Researcher: The target is a DUF1963 domain-containing protein from Actinomycetes. Its site is mostly loops, faced by two helices of a 93-residue minibinder.

Target: MTTPSKPVDIAAVFPELAAYARTTVRLHPRPGAVGVHDSSVGGPLLWPADEPWPVCEGFRMDSGHEGQPWHREPVALVAAAQLYQRDVPELPFFPDADVLQLLWCPIPHATFYPEVSVRWRLAEEVDHPLSDIPAPSPGSQEDFLLRPCTVSPERVVEYPHPEDLPEQLRERLYAWGRTGRWSYFYHLSVAPGTKVGGWIRFAQDPLWQRCYQGHLTDHLLTIATSESEGGSHQTWDPVEEPERRPGAVTGLRVGDAGSLFVAICHECWGRPVLSWSDG

Starting binder: MKKFTITMKMKLESGEVLEKEVELEAKGKLSMKDLKKVSKAIQKFIFKGLGKEPVEVIIKTNSPALFYIAAELVEKWNYIFEENAIVEVTLNN

The two are predicted to dock like this:
């Protein structure tokens, strides 16, 4: 999958923008057959047969009251992503890990978007892979159940959301966009869709997150409801799929065609992750 | 028909006070659609304090479900509030 060349080299027009360039890895998910040895979204995870499959314990304080949005009994997590270092070396792997696995509870909690869980493992240490993955529990939210998708990692240079830029540069970019065909934000800035690292394509004003200890977190990955949005399809849709339909390629639905952002804290022991959505 | 309310108040270090109230009606309990709508409203309200140094956040509701939602959201976004902020979530049946 290949991102088209941009119609304008925006960093040539605004040289100070070069200081904000980041590389992102676009994953380009597509429904397809994937196995435990593949990088995937919504596919099976390479899991040791003798390791318990993770569960969400639910809300342990029993209220007995109607209206609880959570579940009381443990619920098996569902697989959301598996990314091998050989496919996405840009991920911040531990020295003794070469695969990242993302899971979440398929039942809505207080935020009403998936609360993520991460596993880092060394694939060669999985001697006897689990063959019988638990089915999603009754009551699972369909919007949180992904279909198996292949990934096609592509490195793309991108620039931040306009509100992540200094005011003077942002205002000049807005003024530039009003006199021409292209909008900085929609067409030239942050890559849309499911991706690793780089900048976050916020639907609203940027909302960078801190961990429980107050440390600023770093963008780990985004899983999107749609791989393109608004006018972004004009400059971001892969050349191989110029008529890609809007919609939930992976099956994820959060907010109003929003995305699930996942961030990682590099400062806390164990590098905890968190998720949110602005859409 | 039963009326459910949630009120939210935030005092900023500047002295500015932000307030929001949501009322809903339902037979017996709030629907999942209603809970999702109020969760979004609570999160939007909390984010109004981002970068503005909230020193007091008070949330009151007569709904046990909204109480648990509010308590969890306040905990998740605790970094938005000043270190010594007064943060109270209260269930009033």
């Amino acid at each position: 999958m290949t991102t088209p060349s941009k119609p304008v080299d925006i960093a040539a027009v605004f040289p100070e923008l070069a200081a904000y360039a980041r590389t992102t890895v676009r994953l380009h998910p597509r429904p397809g057959a994937v196995g435990v040895h593949d990088s995937s979204v919504g596919g099976p995870l390479l899991w040791p047969a003798d390791e318990p499959w993770p569960v969400c314990e639910g809300f342990r304080m029993d209220s007995g009251h109607e209206g609880q949005p959570w579940h009381r009994e443990p619920v098996a997590l569902v697989a959301a992503a598996q990314l091998y270092q050989r496919d996405v070396p840009e991920l911040p792997f531990f020295p003794d890990a070469d695969v990242l696995q993302l899971l979440w509870c398929p039942i809505p909690h207080a935020t009403f978007y998936p609360e993520v869980s991460v596993r880092w493992r060394l694939a060669e240490e999985v001697d006897h892979p689990l063959s019988d993955i638990p089915a999603p529990s009754p009551g699972s939210q369909e919007d949180f159940l992904l279909r198996p998708c292949t990934v096609s990692p592509e490195r793309v240079v991108e620039y931040p959301h306009p509100e992540d830029l200094p005011e003077q540069l942002r205002e000049r970019l807005y003024a530039w966009g009003r006199t021409g065909r292209w909008s900085y934000f929609y067409h030239l800035s942050v890559a849309p869709g499911t991706k690793v690292g780089g900048w976050i394509r916020f639907a609203q004003d940027p909302l960078w997150q801190r961990c429980y200890q107050g440390h600023l977190t770093d963008h780990l990955l985004t899983i999107a409801t749609s791989e393109s949005e608004g006018g972004s399809h004009q400059t971001w849709d892969p050349v191989e799929e110029p008529e890609r339909r809007p919609g939930a390629v992976t099956g994820l639905r959060v907010g109003d065609a929003g995305s699930l952002f996942v961030a990682i804290c590099h400062e806390c022991w164990g590098r905890p992750v968190l998720s949110w959505s602005d859409g | 028909m039963k009326k459910f309310t949630i009120t939210m108040k935030m005092k900023l270090e500047s002295g500015e006070v932000l307030e929001k109230e949501v009322e809903l009606e339902a037979k017996g309990k709030l629907s999942m659609k209603d809970l999702k709508k109020v969760s979004k409203a609570i999160q939007k309200f909390i984010f109004k304090g981002l970068g503005k140094e909230p020193v007091e956040v008070i949330i009151k509701t007569n709904s046990p479900a909204l109480f648990y939602i509010a308590a969890e959201l306040v905990e998740k976004w605790n970094y938005i509030f000043e270190e010594n902020a007064i943060v109270e979530v209260t269930l009033n049946n």

Modeller: Every structure and binding effect here is computed, with nothing measured. Each step alters the incumbent, the best binder so far.

Researcher: Binder M32 touches target F112, and binder Y68 touches target F59 and W70. Would M32Y+Y68D hurt binding?

Modeller: No, it's predicted to help, and becomes the incumbent. Y32 keeps target F112, adds P108 and hydrogen-bonds to Q141. D68 meets target M61 and bonds to S63's backbone. Either new hydrogen bond could contribute.

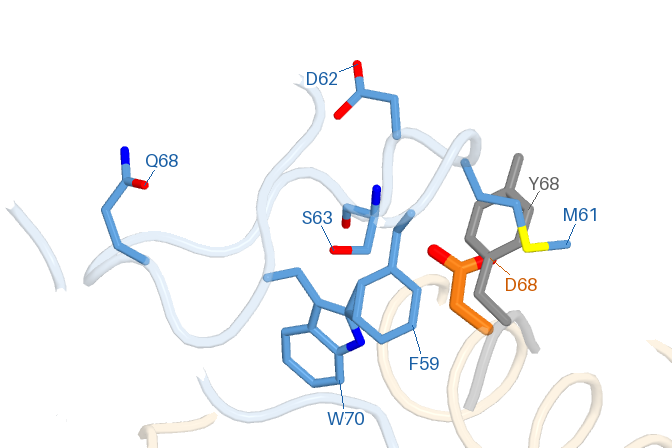
Y68D near target M61, S63 and W70, with the old side chain gray, the new orange and target residues blue. Each close-up shows one of several predicted models, with close polar atoms joined by dashes; the text counts only contacts that most of the models share.

Researcher: Binder A71 has no stable contact, while L73 rests on target A110 and T111. What's A71P+L73K likely to do?

Modeller: Greatly diminish predicted binding. No reliable pose emerges. Proline may disrupt the second helix, and lysine may bury a charge.

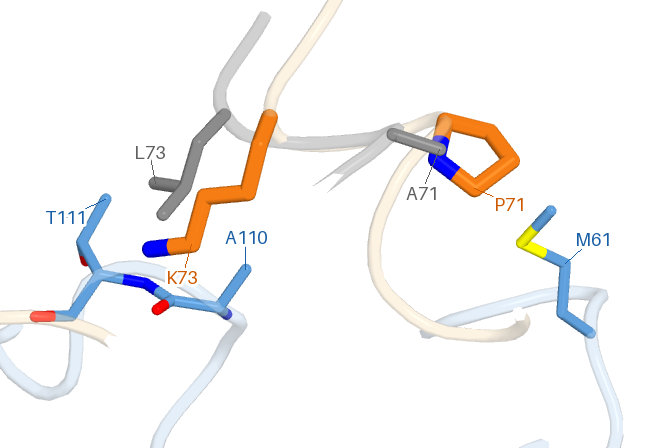
A71P+L73K overlaid on the earlier pose, near target M61, A110 and T111.

Researcher: Binder A65 grazes target H65. If I drop A65T+L73Y, which replaces that same leucine, do I miss a better binder?

Modeller: No, predicted binding falls steeply. T65 meets target W70. Y73 bonds to target T111's backbone, while binder Q43 switches from there to target S277, suggesting the ring crowds it out.

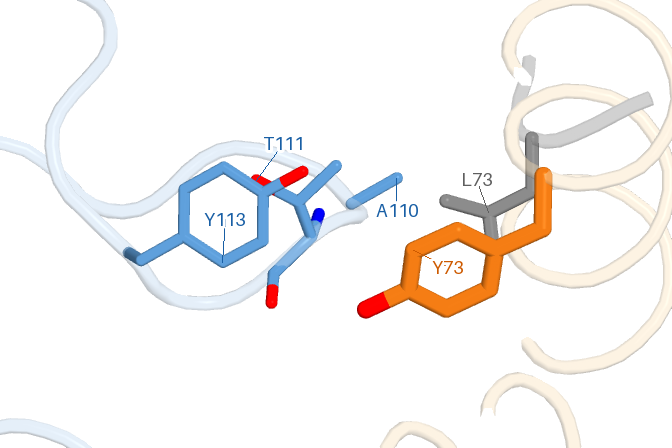
L73Y beside target A110, T111 and Y113.

Researcher: Binder K36 lies against target F112, and binder L50 brushes target L207. Would K36E+L50Q hurt?

Modeller: No, it's expected to help, and both carry forward. E36 keeps target F112, while Q50 bonds to target W208's backbone, a plausible gain that leucine's side chain cannot offer. Binder Y79 trades its bond to target Q209 for contact with C211 and Y212.

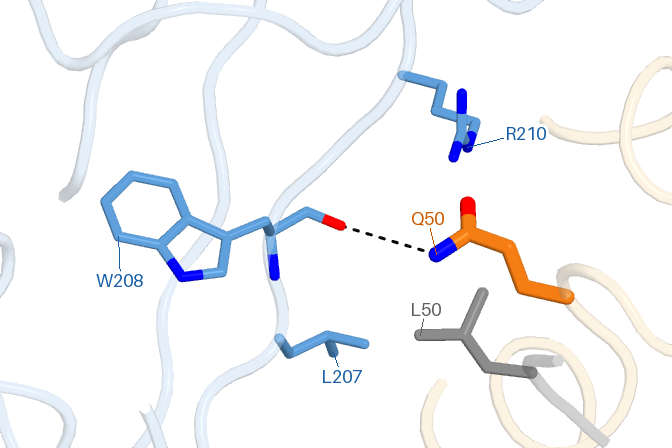
L50Q beside target L207, W208 and R210.

Researcher: Binder Q43 bonds to target T111's backbone, and binder K76 forms a salt bridge with target E115. What should Q43E+K76E do?

Modeller: Diminish predicted binding. E43 shifts to target Y113, and E76 puts negative charge beside target E115. Repulsion and the lost backbone bond may both matter.

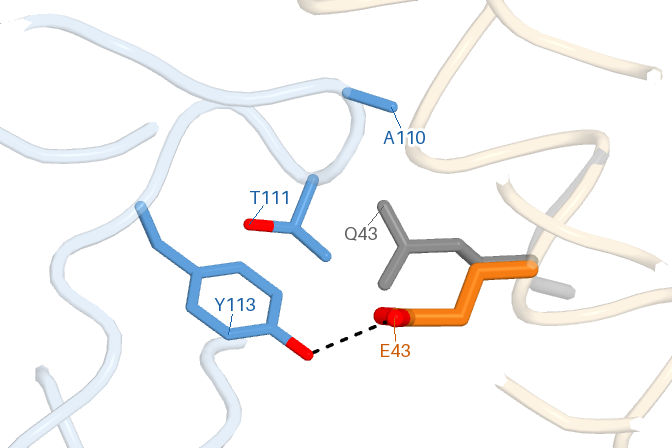
Q43E near target T111 and Y113.

Researcher: Binder K40 lacks a stable partner, and L73 still rests on target A110 and T111. Can I drop K40F+L73Y?

Modeller: Yes, modelled binding declines. F40 reaches target Y113, G255 and S277 through G279, but Y73 again appears to displace binder Q43, which could mask a benefit.

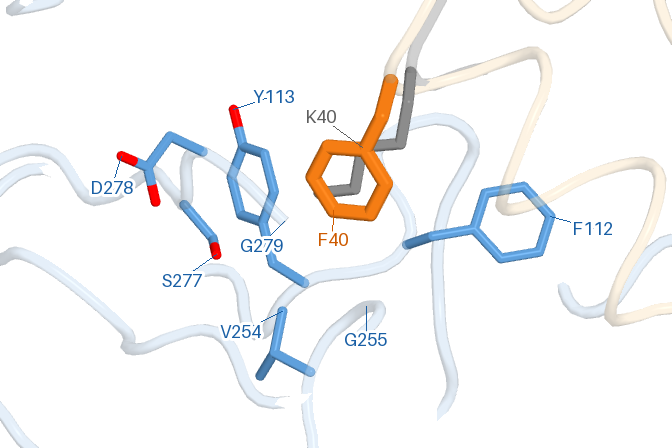
K40F among target Y113, G255 and S277.

Researcher: Binder E72 touches target F59 and A110 and bonds to R60's backbone. Would K40E+E72Q, also replacing the unpartnered lysine, hurt?

Modeller: No real effect is predicted, so the incumbent stays. E40 skims target D278 and G279, and Q72 keeps only target A110. Gains elsewhere may compensate.

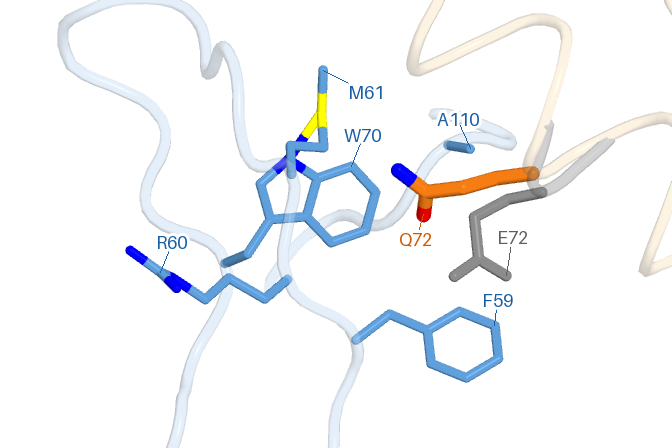
E72Q near target F59, R60 and A110.

Researcher: Neither binder K40 nor K44 holds a steady contact. What's K40F+K44R likely to do?

Modeller: Enhance predicted binding, making a new incumbent. F40 settles against target F112, Y113, G255 and S277. R44 lies along target L207 and bonds to Q204 and D205's backbone. Engaging two idle positions probably helps, though their shares are unknown.

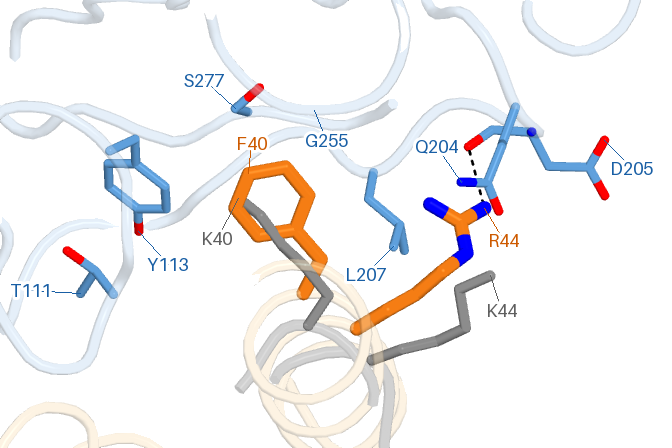
K40F+K44R with target Y113, Q204, D205 and G255.

Researcher: Binder E72 now touches only target A110. F40M+E72K replaces it and that new ring. Would skipping this forfeit an improvement?

Modeller: No, predicted binding is about the same. M40 touches target G255 and G279. K72 adds target M61 and a bond to R60's backbone, perhaps offsetting the ring's loss.

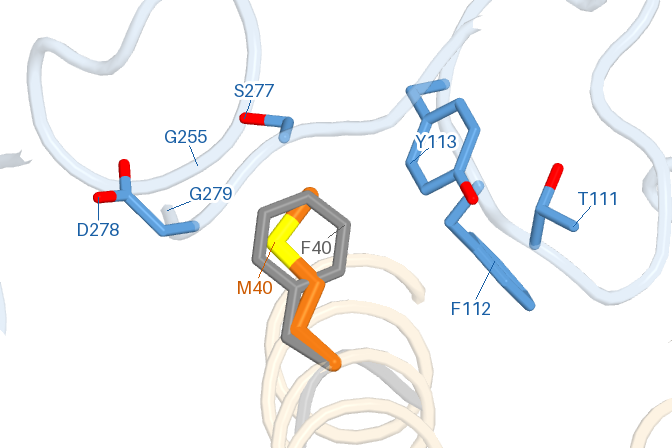
F40M near target F112, G255 and G279.

Researcher: Binder P64 touches target H65. Binder D68 contacts target M61 and W70 and bonds to S63. Would P64K+D68Y hurt?

Modeller: Little change is expected. K64 grazes target E66, and Y68 rests on target S63 without the hydrogen bond, which may therefore be dispensable.

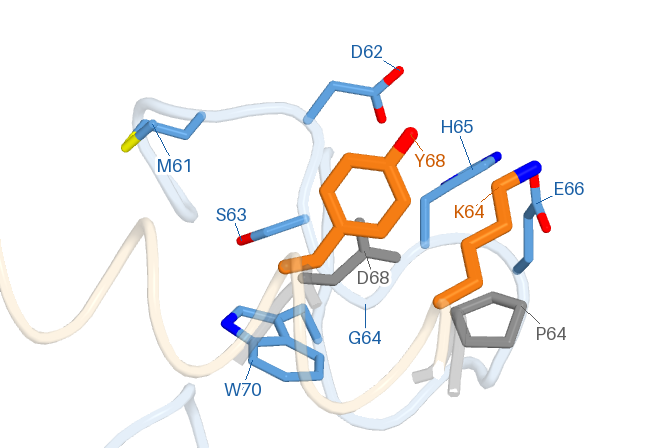
P64K+D68Y beside target S63, H65 and E66.

Researcher: What should F40Y+K76R do, given the binder's ring against target F112 and its salt bridge to target E115?

Modeller: Next to nothing, by prediction. Y40 adds bonds to the backbones of target F112 and G255, and R76 keeps the bridge. The new bonds may merely repay the cost of taking a hydroxyl out of water.

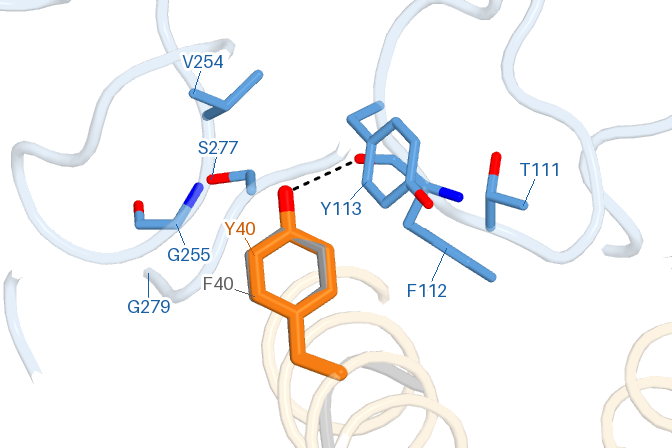
F40Y among target F112, Y113 and G255.

Researcher: Binder D68 bonds to target S63, and binder I69 touches target W70 and F112. Would dropping D68I+I69V lose a better binder?

Modeller: No, computed binding is similar. I68 touches target S63, Q68 and W70, possibly making up for the shorter V69 losing target F112.

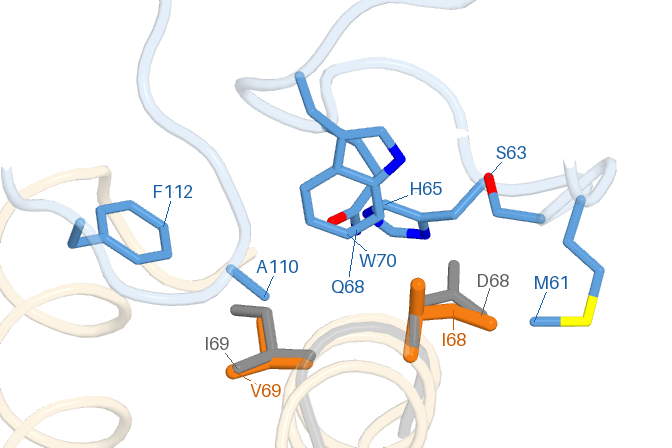
D68I+I69V near target S63, W70 and F112.

Researcher: Binder K29 just reaches target E66, and binder F67 has no lasting contact. Would K29D+F67L hurt?

Modeller: No appreciable effect is predicted. Neither replacement engages the target, so both positions seem peripheral.

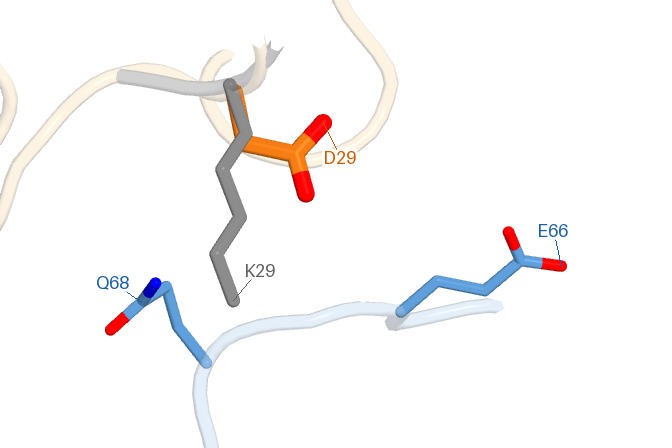
K29D with target E66 and Q68.

Researcher: Binder E36 touches target F112 and bonds to G255's backbone, while binder D68 holds target S63. What's E36V+D68G likely to do?

Modeller: Leave predicted binding about level. V36 keeps target F112, and G68 only brushes target H65. Several hydrogen bonds vanish, so the contacts don't explain this tolerance.

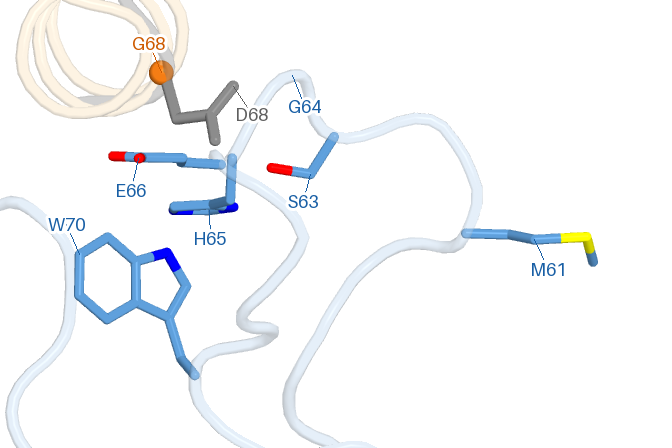
D68G near target S63, H65 and W70.

Researcher: Binder I69 spans target W70 and F112, and binder A71 now skims target M61. I'm tempted to drop I69V+A71M. Would I miss anything?

Modeller: No, it's expected to bind similarly. V69 again loses target F112, while M71 leans on target M61, perhaps an even trade.

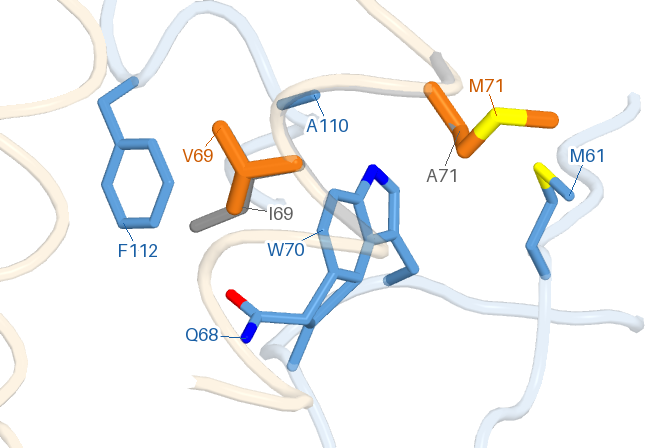
I69V+A71M beside target M61, W70 and F112.

Researcher: Binder L73 sits on target A110 and T111, and binder Y79 on target C211 and Y212. Would L73R+Y79T hurt?

Modeller: Yes, it's predicted to. R73 bonds to target T111's backbone, but binder S39 loses its bond there, and binder F40 loses target F112 and G255. T79 scarcely reaches target Y212. Crowding and lost packing are both plausible causes.

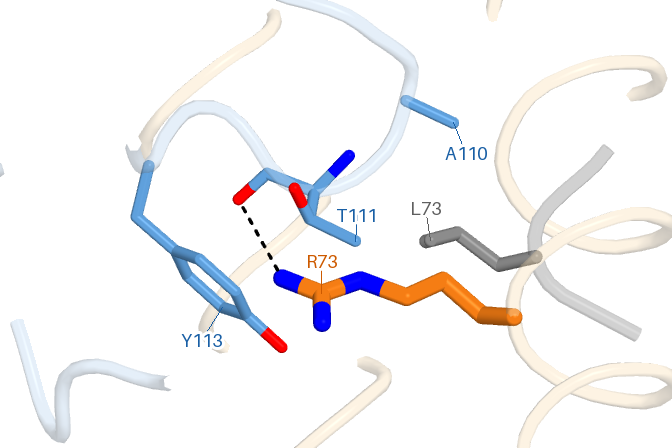
L73R beside target A110, T111 and Y113.

Researcher: Which design comes out best?

Modeller: The incumbent with M32Y+K36E+K40F+K44R+L50Q+Y68D, predicted to bind far better than the start, with a confidently modelled interface.

Final binder: MKKFTITMKMKLESGEVLEKEVELEAKGKLSYKDLEKVSFAIQRFIFKGQGKEPVEVIIKTNSPALFDIAAELVEKWNYIFEENAIVEVTLNN

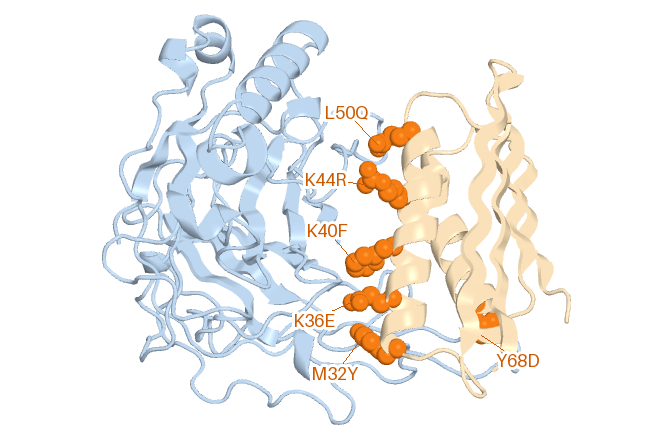
The final complex, with the target pale blue, the binder pale orange and substituted side chains as orange spheres.

Researcher: What does this target want from a binder?

Modeller: The predictions favor nonpolar packing around target A110 through Y113, from binder Y32, L35, F40, I69 and L73. They also favor hydrogen bonds to exposed loop backbone, from binder S39, Q43, R44 and Q50, and lysine or arginine at binder position 76, facing target E115. Binder position 40 also accommodates tyrosine or methionine, while 68 accepts very different side chains.

They disfavor bulky or charged replacements for binder L73, present in four losing variants, and acids at binder positions 43 and 76 together. Proline within the second helix is suspect too. Since substitutions come in pairs, each single-position preference remains an inference.